The starting design is a 92-residue minibinder against a polymerase nucleotidyl transferase domain-containing protein from unclassified Thermoplasmatales.

Target sequence: MELIVKRAIRRKWVFENLQDHLRNIKAVALKLDESAKVFIFGSVAKSGYLLSSDIDILIVTDIAPEVVISSLWKEGFSDPFEFHVRNKQFAELYRKEYGLTEV

Starting design: EKEYSFREIYKKIFRFLRRKAKEKNRIKALELIEEIMKDPGGGPFASDIVILFRLLGSDEEEFKKDLSDFLGHKGYKDFYEQLVDFWRFIRQ

Backbone model:
Amino acid sequence: MELIVKRAIRRKWVFENLQDHLRNIKAVALKLDESAKVFIFGSVAKSGYLLSSDIDILIVTDIAPEVVISSLWKEGFSDPFEFHVRNKQFAELYRKEYGLTEV
Amino acid sequence: EKEYSFREIYKKIFRFLRRKAKEKNRIKALELIEEIMKDPGGGPFASDIVILFRLLGSDEEEFKKDLSDFLGHKGYKDFYEQLVDFWRFIRQ
Repeated sequence: MELIVKRAIRRKWVFENLQDHLRNIKAVALKLDESAKVFIFGSVAKSGYLLSSDIDILIVTDIAPEVVISSLWKEGFSDPFEFHVRNKQFAELYRKEYGLTEV
Repeated sequence: EKEYSFREIYKKIFRFLRRKAKEKNRIKALELIEEIMKDPGGGPFASDIVILFRLLGSDEEEFKKDLSDFLGHKGYKDFYEQLVDFWRFIRQ
């Protein structure tokens, strides 16, 4: 019960401050790779989200996923974010399926 | 009957899709699977799984057959209906 309440409070804060979080996520990615691109997709990108929704982030870079994601975790970006770190070729599969909104 | 979290369900679907991609020699699907496996923790996500279903291109009857064969070997029969519903959902 208490963990569910804490998770709900955190998720509400993240969603209410989403643009600030996205800006900071992009800043982390650009520090690692100045040519990186950051996108949001899925239900949150289409404004059809719920507090139970995860936030799909696509980071397009050749930097190893473990380096990018561990850097994001160190900066406190975890739940509700779902990070996808892909090169340009694989990133196009996500664009085709969902469409992408650039951060 | 065991209750699975959505994350546990997605991991089981991912194992199924990986086996199917290997058995059918689906190179593009196998390449994406390898990239997804490089992500530390948290995945595969539902959005990854949808793309893999698209790459594998199964019709409903092929999917049901492959899933039935997989679940019979792995003892996952208790969520067969949920997986068929998920597959139908992603095909809209």

Binder helix 2 lays E31, L32 and E35 against target F90, and the following loop reaches target E66, I69, W73 and the strand carrying H84. From helix 3, binder D48 bonds with target H84, R86 and Y94, I51 nestles among target L93, Y94, E97 and Y98, and R54 pairs with target E97.

All structures and effects on binding are a model's predictions, presumably reasonable but not measured.

## Mutant 1

E35S+P40K+A46L+V50A is expected to leave affinity about the same, and is not kept. Binder S35 gives up target F90, K40 only grazes target W73, A50 loses target E97, and L46 finds no lasting partner. The original contacts at these positions may therefore be dispensable.

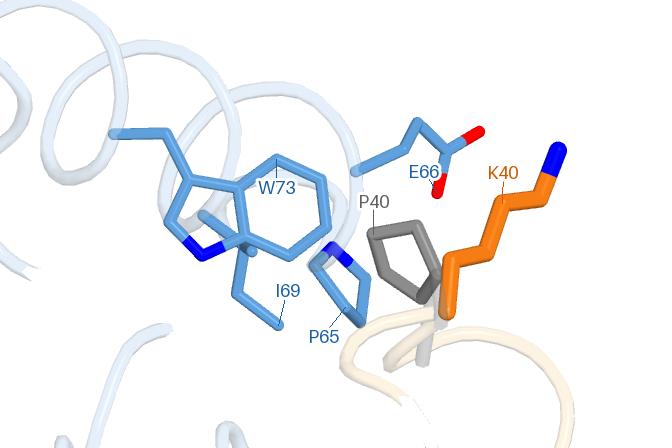
P40K near target P65, E66, I69 and W73, with the old side chain gray, the new one orange and target residues blue. Dashes in these pictures mark polar contacts in a single prediction; the description keeps to bonds found in a majority of the models.

## Mutant 2

E31I+I36L+A46S+V50L is expected to reduce affinity sharply. Binder E31 rests on target F90 and V50 on target E97, while I36 and A46 are peripheral. The mutant cannot be placed reliably, so the cause is unclear.

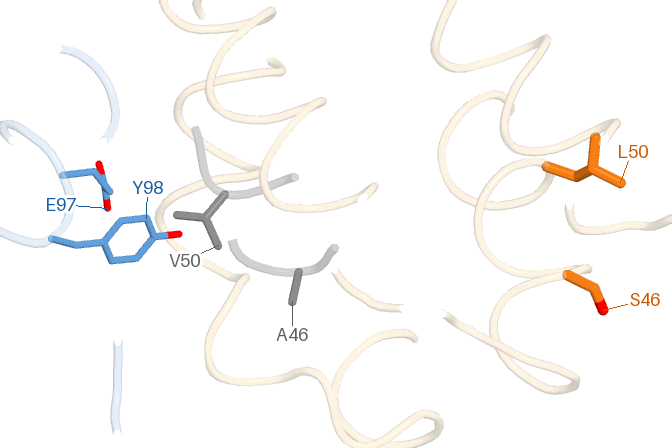
V50L and A46S overlaid on the earlier pose, near target E97 and Y98.

## Mutant 3

With L32Y+K38E+G41L+I51V, a large loss of affinity is expected. No dependable pose emerges. Valine may underfill binder I51's site among target L93, Y94, E97 and Y98, but the other edits also reverse a charge beside target P65, add a hydroxyl near target F90 and remove a flexible loop glycine.

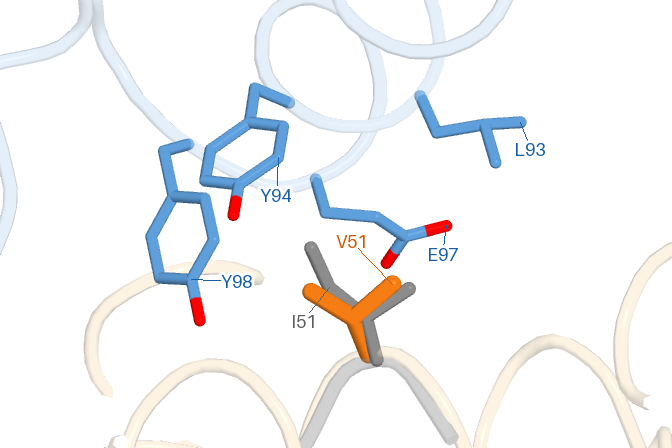
I51V with target L93, Y94, E97 and Y98.

## Mutant 4

Y4E+L32F+G41N+S47A is expected to enhance affinity and becomes the working design. The larger ring of binder F32 extends from target F90 to L93 and Y94, plausibly burying more hydrophobic surface. Binder N41 gains a hydrogen bond to the target F83 backbone, and I36 settles against target R86. Binder A47 keeps serine's contacts with target F41 and Y98, including a backbone hydrogen bond, while E4 lies outside the interface. No single edit can be credited.

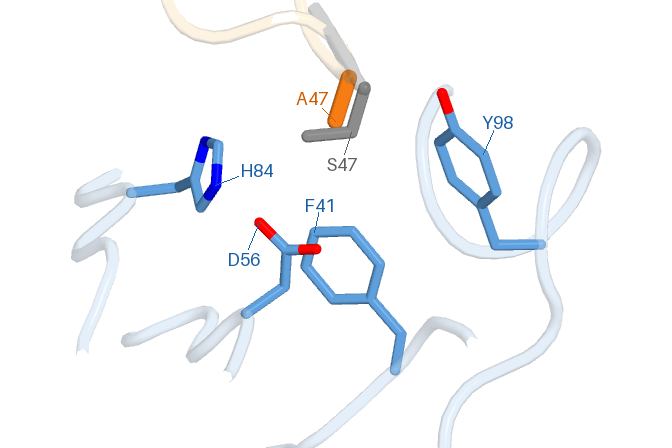
S47A with target F41, D56, H84 and Y98.

## Mutant 5

Affinity is expected to fall steeply with E3W+D39V+A47Y+D48H, which has no reliable placement. Binder D39 and D48, the acids that pair with target R86, both disappear. Tyrosine may also crowd the space binder A47 occupies beside target F41 and Y98. Binder position 3 has no prior contact to lose.

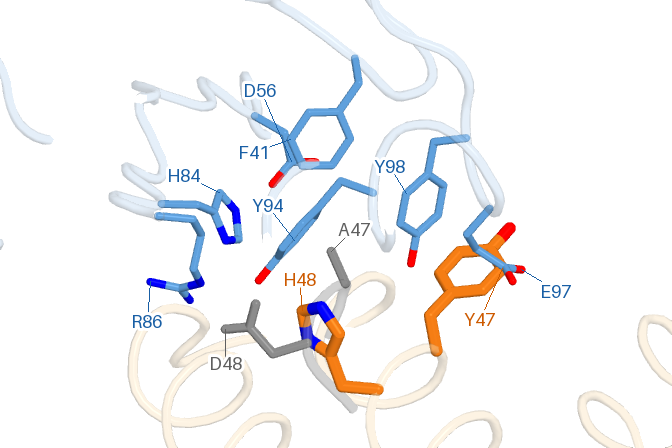
A47Y and D48H overlaid on the earlier pose, near target F41, H84, R86, Y94 and Y98.

## Mutant 6

E31Q+D48Q is expected to reduce affinity greatly, and the pose becomes uncertain. Glutamine at binder position 48 can still form hydrogen bonds but cannot make a salt bridge with target R86. That suggests the charge matters, although the edit to binder E31, beside target F90, could also contribute.

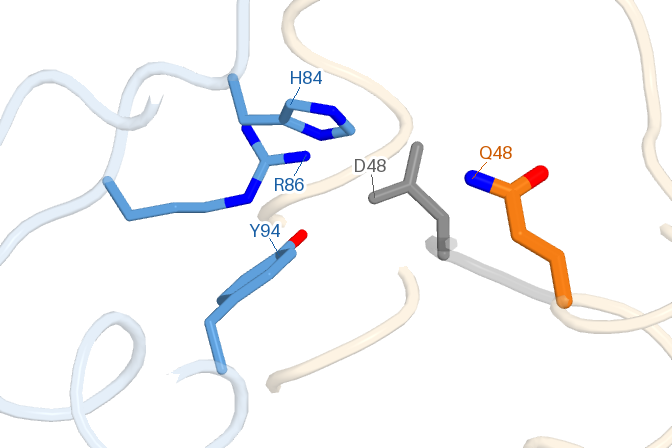
D48Q overlaid on the earlier pose, near target H84, R86 and Y94.

## Mutant 7

A gain in affinity is expected from D48E+F89A, which is carried forward. Binder E48 preserves the hydrogen bonds to target H84 and Y94 and the salt bridge to target R86, and its longer chain also leans on Y94. Binder A89 meets target G42, where phenylalanine had no stable contact.

The interface shifts as well. Binder K28 reaches target L93, binder F86 meets target F41, and binder P44 replaces F45 against target E82. Binder K38 and P40 release target P65 and W73, respectively. Either edit could be responsible.

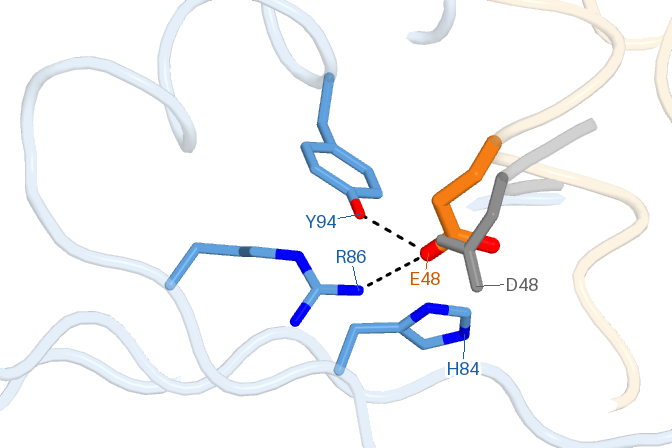
D48E with target H84, R86 and Y94.

## Mutant 8

F32L+E48K+Q82H+F86Y is expected to weaken affinity substantially, and yields no trustworthy pose. Binder K48 would bring a positive charge to target R86, and L32 gives up the ring spanning target F90, L93 and Y94. The edits in helix 5 may also disturb binder Q82's hydrogen bond to target D54 and binder F86's fit against target F41, D56 and Y98.

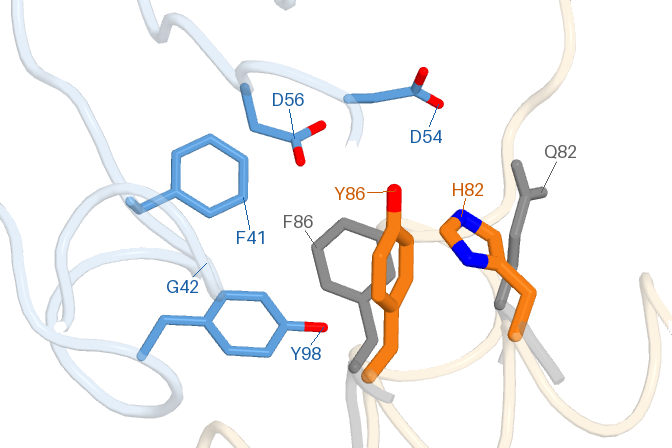
F86Y and Q82H overlaid on the earlier pose, near target F41, D54, D56 and Y98.

## Mutant 9

For I36E+P40L+Q82D+R91G, the expectation is much lower affinity. The placement is uncertain, but binder D82 could repel target D54, and glycine removes the binder R91 side chain lying along target E97, Y98 and G99. The remaining edits alter the binder near target R86, E66 and I69.

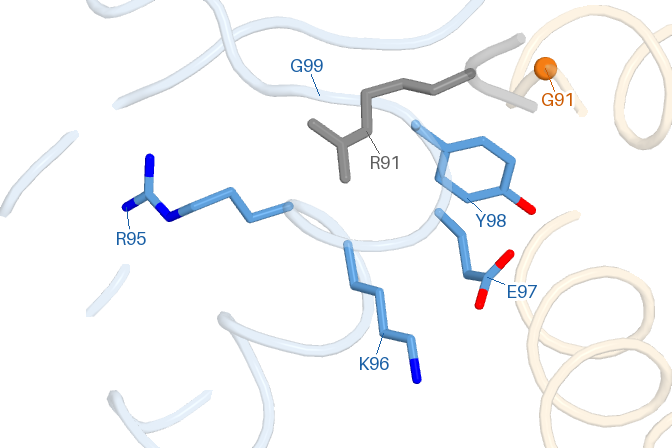
R91G overlaid on the earlier pose, near target E97, Y98 and G99.

## Mutant 10

D39F+I51R+R54Y+Q82Y is expected to cut affinity severely, with no credible pose. The salt bridges from binder D39 to target R86 and from binder R54 to target E97 become impossible, and binder Q82, partner of target D54, is replaced. Arginine at binder position 51 probably suits the largely hydrophobic site at target L93, Y94 and Y98 poorly.

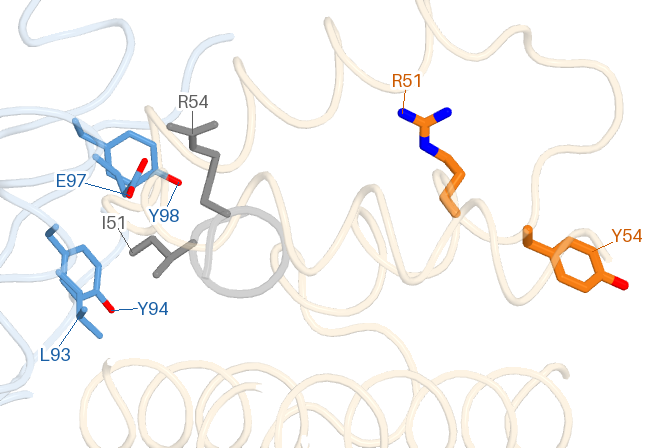
I51R and R54Y overlaid on the earlier pose, near target L93, Y94, E97 and Y98.

## Mutant 11

A steep drop in affinity is expected for E31D+F32L+E48R+R91K, whose position on the target is unresolved. Binder R48 would face target R86 with like charge, while D31 and L32 offer less surface to target F90. Binder K91 retains a positive charge near target E97, making it a less obvious suspect.

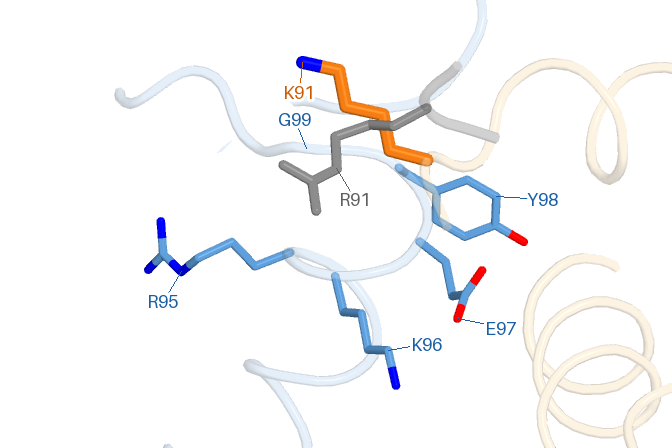
R91K overlaid on the earlier pose, near target E97, Y98 and G99.

## Mutant 12

K28L+G42A+F86S+R91K is expected to enhance affinity and becomes the working design. Binder L28 offers target L93 a fully nonpolar partner, and A42 now brushes target P65, I69 and F83. Binder S86 trades phenylalanine's packing for side-chain and backbone hydrogen bonds with target Y98, while binder A47 loses its own bond to Y98.

Binder K91 keeps the backbone-to-backbone hydrogen bond with target E97 and stays against Y98, though it covers less of the target than arginine. Lysine is thus tolerated here, but the gain belongs to the edits as a group.

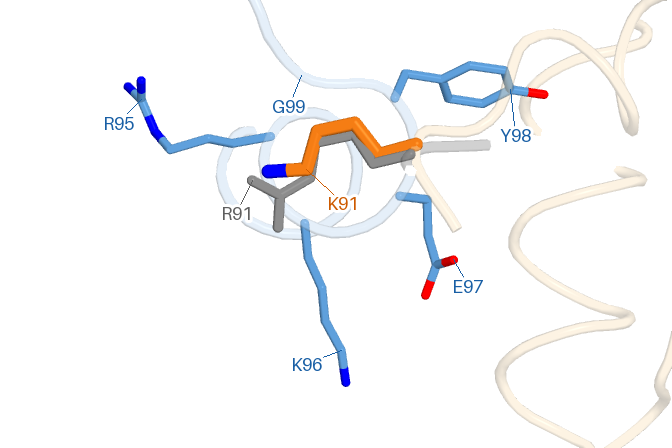
R91K with target E97, Y98 and G99.

## Mutant 13

I36V+D39H is expected to reduce affinity heavily. In the working design, binder I36 only skims target R86, and binder D39 now hydrogen-bonds to the target E66 backbone despite the nearby like charge. Histidine might disrupt that bond or the loop's shape, but without a reliable pose the contacts explain little.

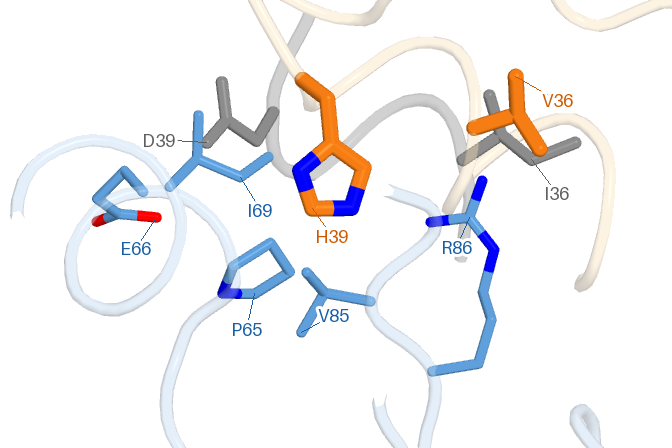
D39H and I36V overlaid on the earlier pose, near target E66, I69 and R86.

## Mutant 14

Much weaker affinity is expected from L28K+D39G+E48L+I90V, which cannot be positioned with confidence. Leucine at binder position 48 can make none of the polar bonds to target H84, R86 and Y94. The other edits remove the binder side chain at target E66, restore lysine beside target L93 and shorten the one against target E97 and Y98.

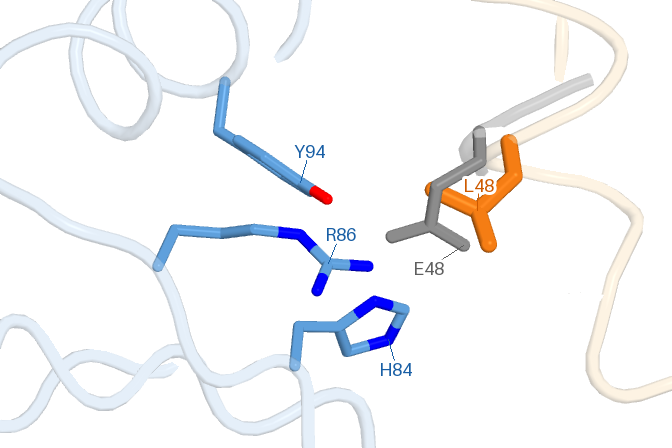
E48L overlaid on the earlier pose, near target H84, R86 and Y94.

## Mutant 15

L28I+I36E+E48V+I51L is expected to lower affinity markedly, and no reliable pose is found. The loss of binder E48's carboxylate is again a likely factor, and the new binder E36 near target R86 evidently does not rescue the mutant. Changed branching at binder positions 28 and 51 may also spoil the fit around target L93.

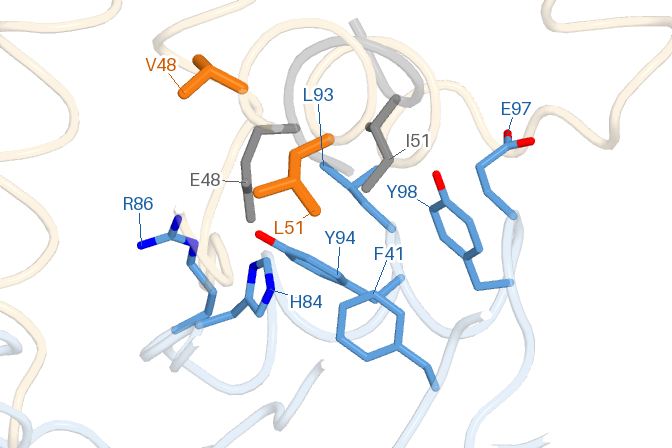
I51L and E48V overlaid on the earlier pose, near target H84, R86, L93, Y94 and Y98.

## Mutant 16

E31A+E34K is expected to reduce affinity drastically, leaving the pose in doubt. Alanine removes most of the binder side chain resting on target F90, while binder E34 has no consistent target contact. The contacts hardly account for so large an effect, and the loss of negative charge on helix 2 may contribute.

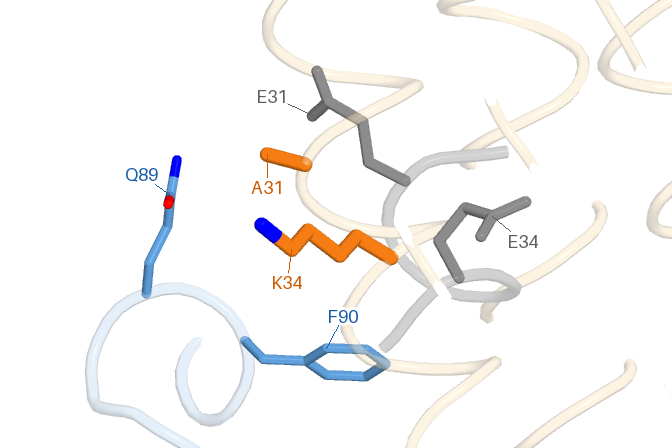
E31A and E34K near target Q89 and F90.

## Mutant 17

With E31M+F32G+D39K+Q92R, affinity is expected to decline sharply, and the placement is unreliable. Glycine removes binder F32's ring from target F90, L93 and Y94 and may destabilize helix 2, where E31 is also replaced. Binder K39 could in principle pair with target E66, but any benefit is hidden. Binder position 92 has no prior contact.

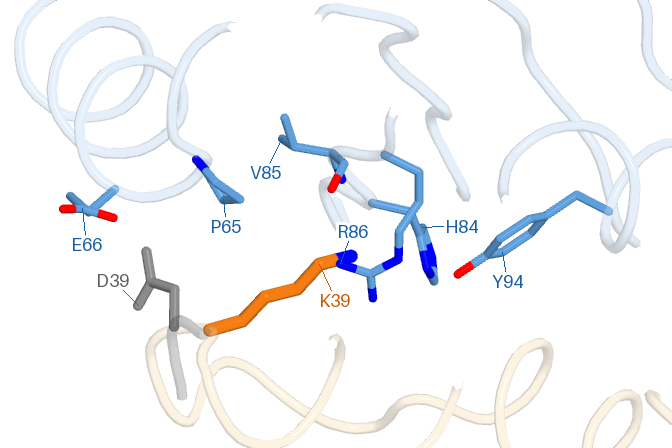
D39K overlaid on the earlier pose, near target P65, E66 and R86.

## Mutant 18

I51V+R54E is expected to bring a large reduction in affinity. Binder V51 still touches target L93 and E97 but no longer reaches Y94 or Y98, and binder E54 turns the salt bridge with target E97 into a like-charge encounter. Binder V50's contact and S86's hydrogen bonds with target Y98 also vanish. Poorer packing and repulsion probably both contribute.

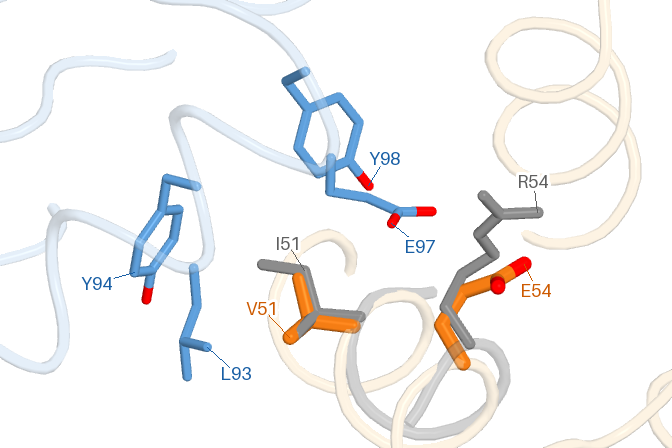
I51V and R54E with target L93, Y94, E97 and Y98.

## Mutant 19

D39M+N41D+E48D+R54E is expected to reduce affinity strongly. Binder M39 spreads across target P65, E66, I69 and W73 but loses the hydrogen bond to E66, and D41 only grazes W73. Binder D48 keeps the polar network while giving up the extra packing against target Y94.

Binder E54 again faces target E97. Binder L28 leaves target L93, and target Y98 loses binder V50 and its backbone hydrogen bond with S86. R54E is a plausible cause shared with mutant 18, though it is never tested alone.

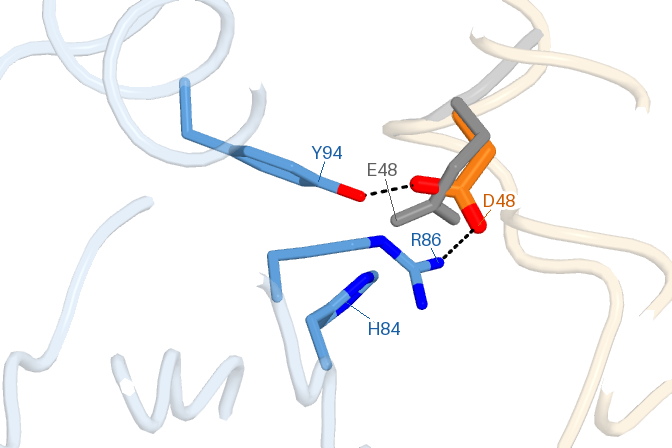
E48D with target H84, R86 and Y94.

## The final design

Mutant 12 is the best design overall, with a confidently modelled interface and an expected affinity far above that of the start. It carries Y4E+K28L+L32F+G41N+G42A+S47A+D48E+F86S+F89A+R91K.

Final design: EKEESFREIYKKIFRFLRRKAKEKNRILALEFIEEIMKDPNAGPFAAEIVILFRLLGSDEEEFKKDLSDFLGHKGYKDFYEQLVDSWRAIKQ

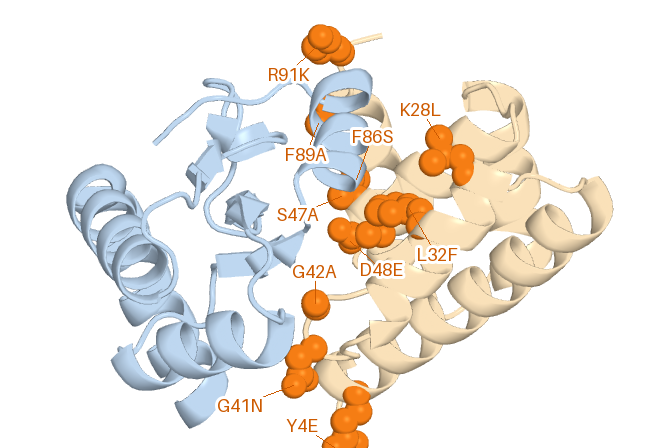
The final complex, with the target pale blue, the binder pale orange and side chains that differ from the start as orange spheres.

## What the target wants

The predictions favor an acid at binder position 48, bonded to target H84, R86 and Y94, with glutamate also resting against Y94. They favor hydrophobic cover for target F90, L93, Y94 and Y98 from binder L28, F32, I51 and L55, and a positive side chain at binder position 54 opposite target E97.

Around target F41, G42 and Y98, the favored designs use small side chains: binder A47, A89 and the hydrogen-bonding S86. Binder I90 and K91 lie along target E97 and Y98, with K91 bonding through its backbone. Binder E31 and D39 appear worth keeping, since every mutant replacing either is predicted to bind far more weakly, although the reason is unclear.

The predictions disfavor neutral or positive residues at binder position 48, an acid at 54, and smaller side chains at 32 and 51. Because every mutant combines edits, these preferences are inferred from recurring patterns and modelled contacts.